# Mutations in a minibinder against a Fibrobacter XRE-family HTH domain

The target was a DNA-binding transcriptional regulator (XRE-family HTH domain) from an unclassified Fibrobacter.

Target sequence: MVYKEHVLKKVMRHIFLSRRQDKGLTQNGLSEISNITRQFISQVESGKRQPSVQTLCNLATAYGLSISELFLEIDTLYSQFDEGPGPENHP

Starting minibinder: SSPAERALEARLRRRYLETFILLRRLLDVEEQAGRTGSEADEREARRVAREIARSERGEEEDERMLEAL

Backbone model:
């Protein structure tokens, strides 16, 4: 599968935000348990940066997920964001 | 940021995406190989793993260069 970079950035932003919020963590809190810097978390959550594979592995570990489970979520969201209703394109 | 920094950041973003795509493929091939026992699938997994290692070395080099700027 070929990933569109702009869609993937939206997916990564969503995953980082939603899972952190679900756990009731601040960005500093996630940083402490994940070995990802707070600055990098902020950049991903603002849609400015694509996380590295190492960052994704650290995130999965912090949340008790296998990397396969995380990628399943990524793929599900990617399909939704890529296939989204496109309100400007289609009601 | 300088033009050199922006160029390195752009290249690093592309490398991160390349490694991400390769890891996604590795996970798919490994899962399939585990179900089928196919030697062809195991060969492909090894090929992709080598490509990941090569891509990660490139990321590390680019990260060092960016930090030095």
């Amino acid at each position: 599968m070929v990933y569109k970079e702009h869609v993937l950035k939206k997916v990564m932003r969503h995953i980082f935000l939603s899972r952190r919020q679900d756990k009731g963590l601040t960005q500093n809190g996630l940083s402490e348990i994940s070995n990802i810097t707070r600055q990098f978390i902020s950049q991903v959550e603002s849609g400015k940066r694509q996380p590295s594979v190492q960052t994704l592995c650290n995130l999965a570990t912090a949340y008790g997920l296998s990397i396969s489970e995380l990628f399943l979520e990524i793929d599900t969201l990617y399909s939704q964001f890529d296939e989204g209703p496109g309100p400007e394109n289609h009601p | 940021s300088s033009p050199a920094e922006r160029a390195l950041e752009a290249r690093l973003r592309r490398r991160y995406l390349e490694t991400f795509i390769l890891l996604r493929r590795l996970l798919d091939v490994e899962e399939q190989a585990g179900r089928t026992g196919s030697e062809a699938d195991e060969r492909e997994a090894r090929r992709v793993a080598r490509e990941i290692a090569r891509s990660e070395r490139g990321e590390e080099e680019d990260e060092r260069m960016l930090e030095a700027l």

All structures and outcomes here were predicted rather than measured, and real binding may differ.

## L12W

The first candidate put tryptophan in place of L12, a residue on the binder's first helix that only grazed target R49. It came out behind the starting design in the prediction. The binder could not be placed with confidence, and so slight an original contact did not explain why.

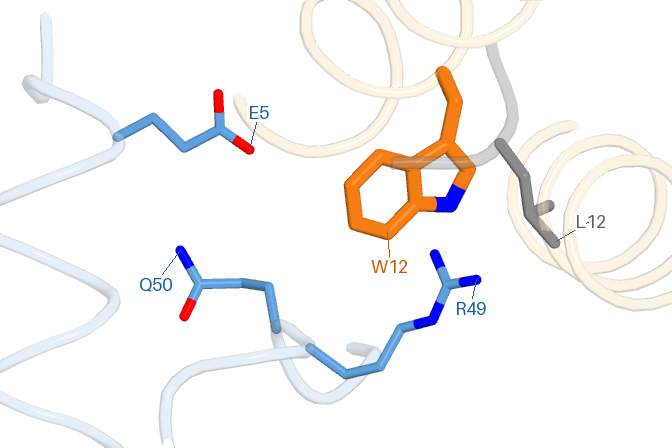
L12W beside target E5, R49 and Q50, with the old side chain gray, the new one orange and target residues blue. Throughout, dashed lines are the polar contacts of just the one model drawn; the discussion ignores those that don't recur across predictions.

## L17N

Binder L17, which brushed target L8, became asparagine. This candidate came out behind in the prediction, with no dependable binding pose. A polar amide may have been a poor neighbor for the target's leucine.

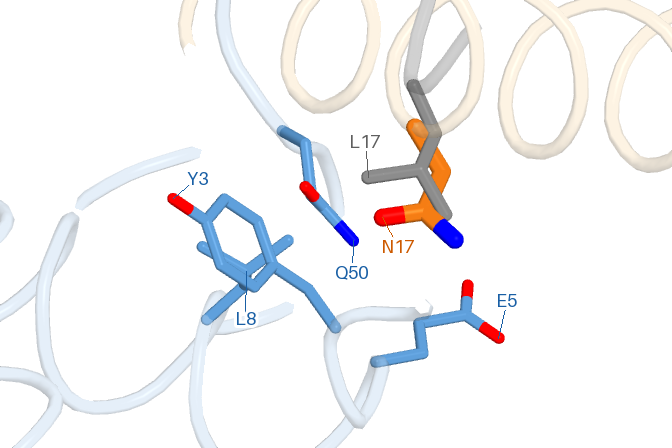
L17N with target Y3, E5, L8 and Q50.

## I21R

Arginine replaced binder I21, which rested against target Y3. The prediction put the candidate behind the incumbent and left its docking uncertain. A compact hydrophobic side chain probably suited the tyrosine ring better than a long, charged one.

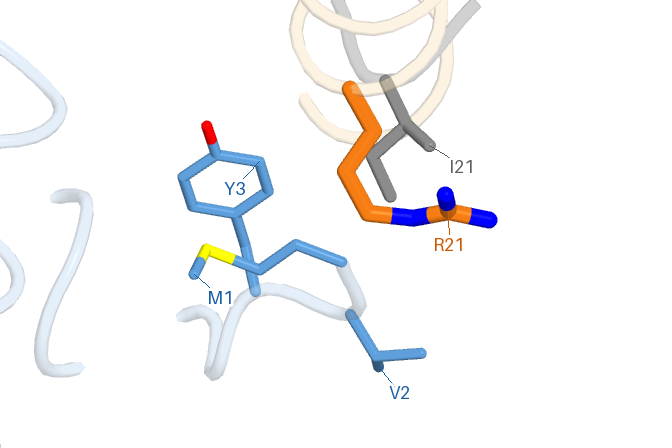
I21R, overlaid on the earlier pose, near target M1, V2 and Y3.

## T19G

Mutation to glycine removed the side chain of binder T19, which lay against target V53. The candidate came out ahead in the prediction and became the incumbent. G19 scarcely reached V53, and glycine usually destabilizes helices, so the contacts offered no clear explanation. Possibly the vacated space let the helix settle more comfortably.

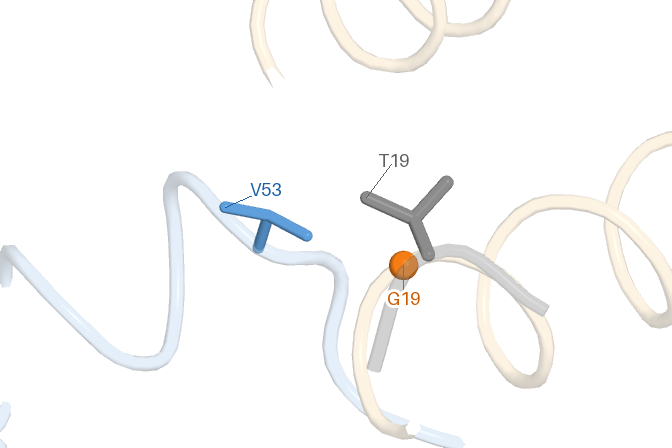
T19G next to target V53.

## F20W

Binder F20, nestled among target Y3, L8, M12, L56, F71 and I74, was enlarged to tryptophan. In the prediction this came out far behind, and no reliable complex emerged. The hydrophobic pocket likely accommodated a phenyl ring but not the larger indole.

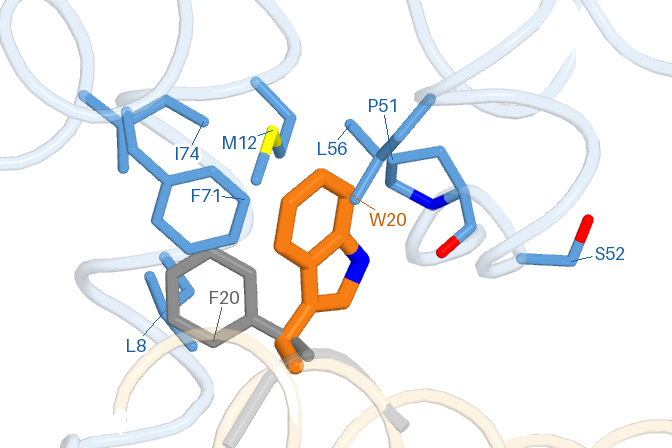
F20W, overlaid on the earlier pose, among target L8, M12, L56, F71 and I74.

## R13D

Aspartate reversed the charge of binder R13, which touched target E5 and formed a salt bridge with it. The candidate came out far ahead in the prediction, and the mutation was carried forward with T19G.

D13 lay against target K9, R49 and Q50, forming salt bridges with K9 and R49 and a hydrogen bond to the Q50 backbone. These gains apparently outweighed the nearby negative charge of target E5 and the loss of binder Y16's contact with target R49. The original salt bridge had been a poor guide to a site that also held basic residues.

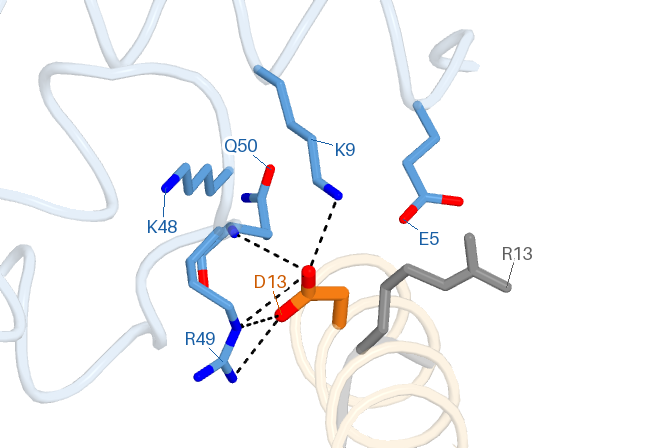
R13D with target E5, K9, K48, R49 and Q50.

## E59S

On the binder's second helix, E59 skimmed target S52 and was shortened to serine. The result was about level in the prediction, so the incumbent stayed. S59 held no consistent contact. Binder Y16 gained contacts with target F40 and R49, and binder E56 with target V53, while binder I21 lost target Y3. These shifts may have offset one another.

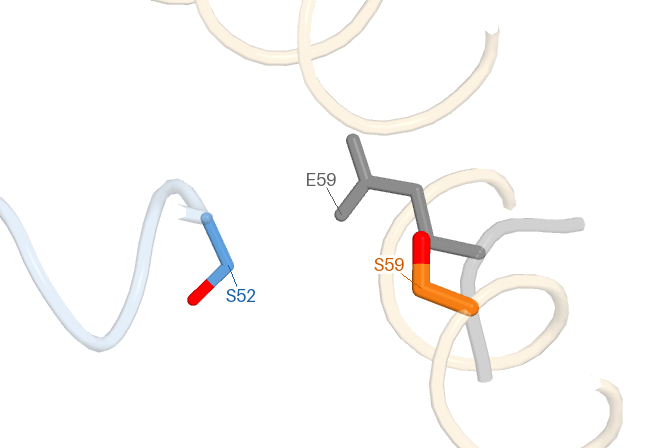
E59S beside target S52.

## L27E

Binder L27, which leaned on target I67 and F71, was changed to glutamate. This candidate fell far behind in the prediction and had no convincing pose. Pressing a carboxylate against that nonpolar patch would probably strip away its water without supplying a polar partner.

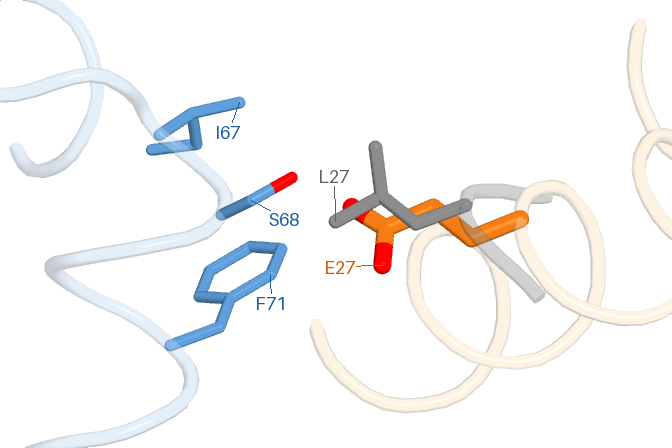
L27E near target I67, S68 and F71.

## Y16R

Arginine was substituted for binder Y16, which lay along the target loop at Q50, P51 and S52. The prediction placed the candidate far behind. R16 kept those contacts and added target F40, while binder E9 gained a salt bridge with target R49. The contacts thus did not explain the loss, although the loop may have preferred a flat aromatic ring.

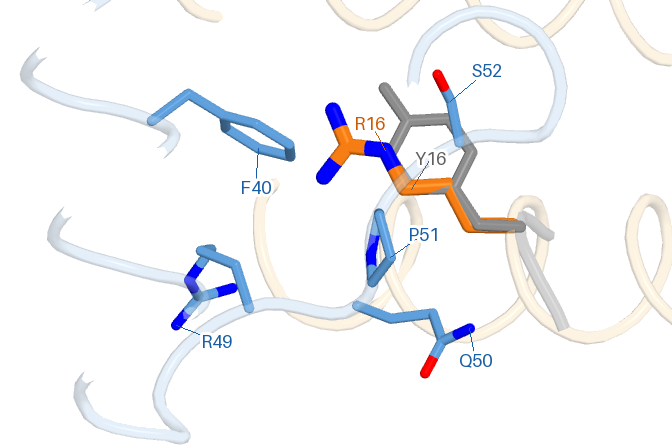
Y16R with target F40, R49, Q50, P51 and S52.

## D13Y

Tyrosine replaced binder D13, the partner of target K9, R49 and the Q50 backbone. It came out far behind in the prediction. Y13 touched target E5, K9 and Q50, and binder Y16 regained target R49, but the aspartate's salt bridges and hydrogen bond were gone. Packing alone seemed unable to replace them.

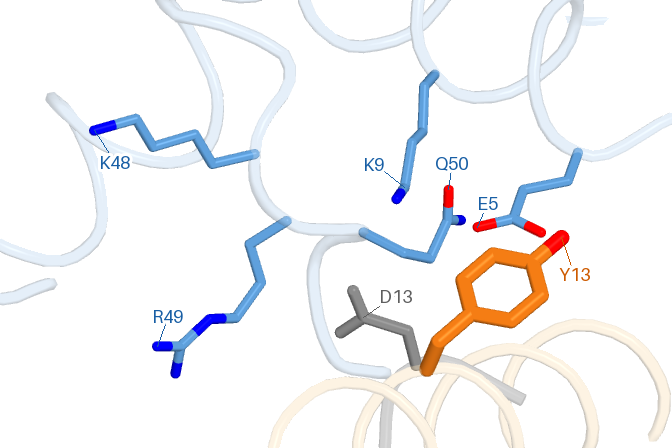
D13Y among target E5, K9, K48, R49 and Q50.

## Y16L

Binder Y16, still against target Q50, P51 and S52, was next mutated to leucine. The candidate finished far behind the incumbent in the prediction, without a trustworthy placement. Together with Y16R, this suggested that neither length nor hydrophobicity could stand in for tyrosine's shape.

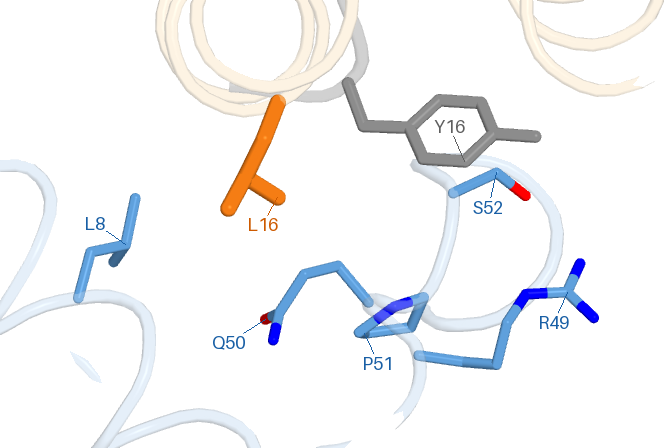
Y16L beside target L8, R49, Q50, P51 and S52.

## E9Y

Binder E9, which lay against target R49, became tyrosine. In the prediction, the candidate came out behind. Y9 still touched R49, so the likely cost was the removal of a negative charge beside that arginine.

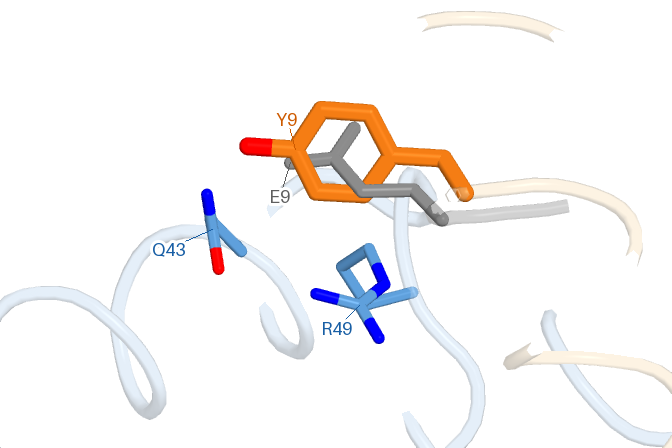
E9Y with target Q43 and R49.

## E59L

Leucine was tried at binder E59, in marginal contact with target S52. Candidate and incumbent came out roughly even in the prediction, and the mutation was not kept. L59 settled against S52, binder I52 and E56 met target V53, and E56 hydrogen-bonded to its backbone. Perhaps balancing these gains, binder D13 lost its salt bridge with target R49, and binder I21 its contact with target Y3.

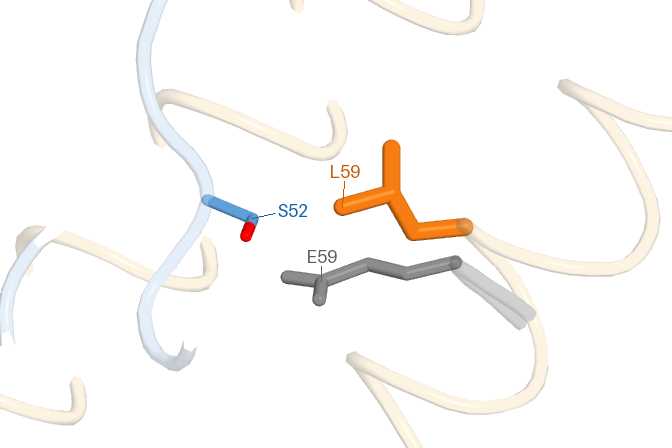
E59L next to target S52.

## L12I

Binder L12, just within reach of target R49, was exchanged for its isomer isoleucine. This came out behind in the prediction. I12 made the same faint contact, leaving the result unexplained at the interface. Both isoleucine and the earlier tryptophan favor helices less than leucine does, which may have contributed.

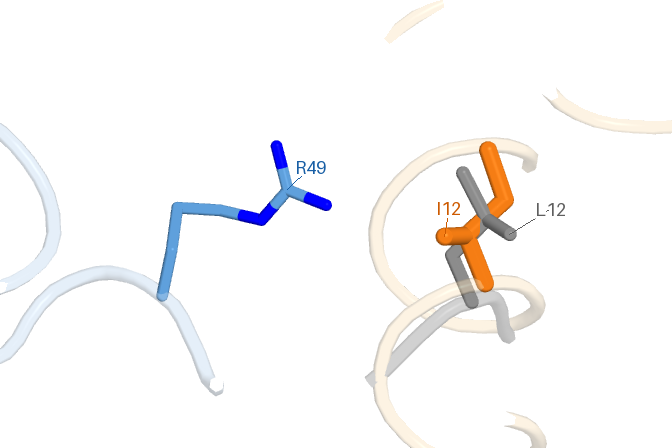
L12I beside target R49.

## L17F + E59S + L66I

This candidate combined phenylalanine at binder L17, serine at E59 and isoleucine at L66. In the incumbent, L17 rested on target E5, while the second-helix residues E59 and L66 only brushed target S52 and R49, respectively. The combination came out ahead in the prediction, and all three mutations were carried forward.

F17 spread across target Y3, E5, L8 and Q50, whereas S59 and I66 had no persistent target contact. Binder E9 gained a salt bridge and a backbone hydrogen bond with target R49, and binder Y16 reached target F40. The broader packing of F17 was a plausible cause, especially as E59S alone had changed little, but neither L17F nor L66I was tested separately.

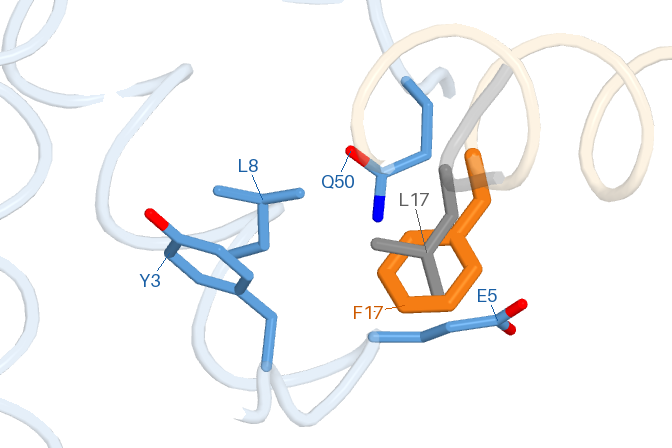
L17F among target Y3, E5, L8 and Q50.

## E9K + F20R + E56L

Lysine replaced binder E9, the partner of target R49, and arginine replaced binder F20 in the hydrophobic pocket. Leucine replaced binder E56, which touched target V53 and hydrogen-bonded to the backbone of target Q54. The prediction left this candidate far behind, with no credible pose. Charge repulsion, a buried charge and a lost hydrogen bond were all possible causes, and their effects could not be separated.

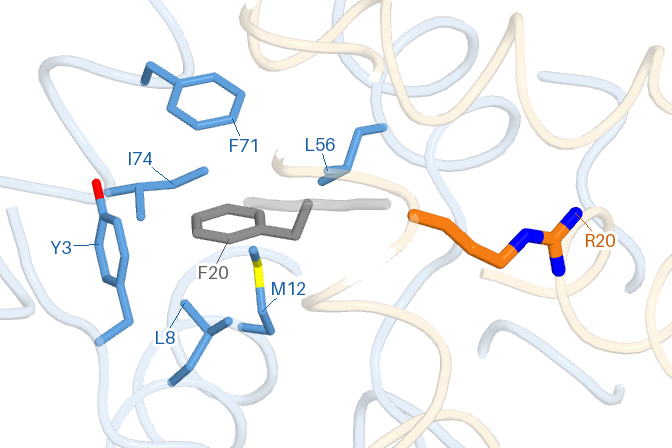
F20R, overlaid on the earlier pose, with target Y3, L8, M12, L56, F71 and I74.

## The final design and the target's preferences

The best design carried R13D + L17F + T19G + E59S + L66I and came out far ahead of the start in the prediction, with a confidently modelled interface.

Final sequence: SSPAERALEARLDRRYFEGFILLRRLLDVEEQAGRTGSEADEREARRVAREIARSERGSEEDERMIEAL

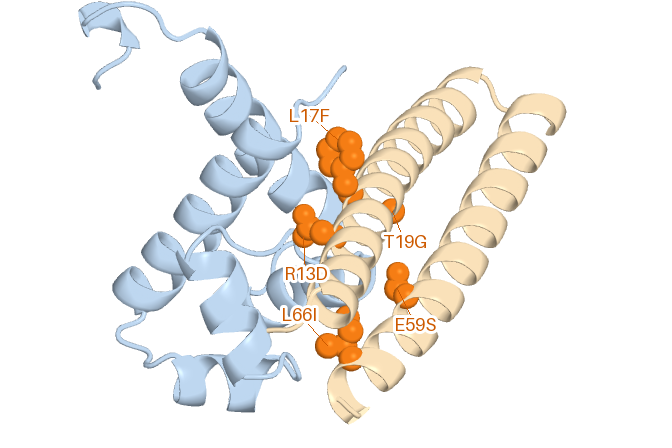
The whole final complex, with the target pale blue, the binder pale orange and side chains that differ from the start as orange spheres.

The predictions favored an interface carried mainly by the binder's first helix. Its hydrophobic face placed F20 in the target's pocket, F17 and I21 against target Y3, and L23 and L27 against target I67 and F71. Tyrosine was preferred at binder position 16, along the target loop from R49 to S52.

Around this face, the predictions favored acidic side chains at binder position 13, facing target K9 and R49, and position 9, also facing R49. Binder R24 paired with target D75, and second-helix I52 and E56 rested on target V53, although none of these was tested alone. Within the binder, glycine was preferred to threonine at 19 and leucine fared best at 12, while 59 tolerated change.

The changes to avoid in the binder, according to the predictions, were a larger ring at 20, polar or charged replacements at 17, 21 and 27, loss of the aromatic ring at 16, and loss of the negative charge at 9 or 13.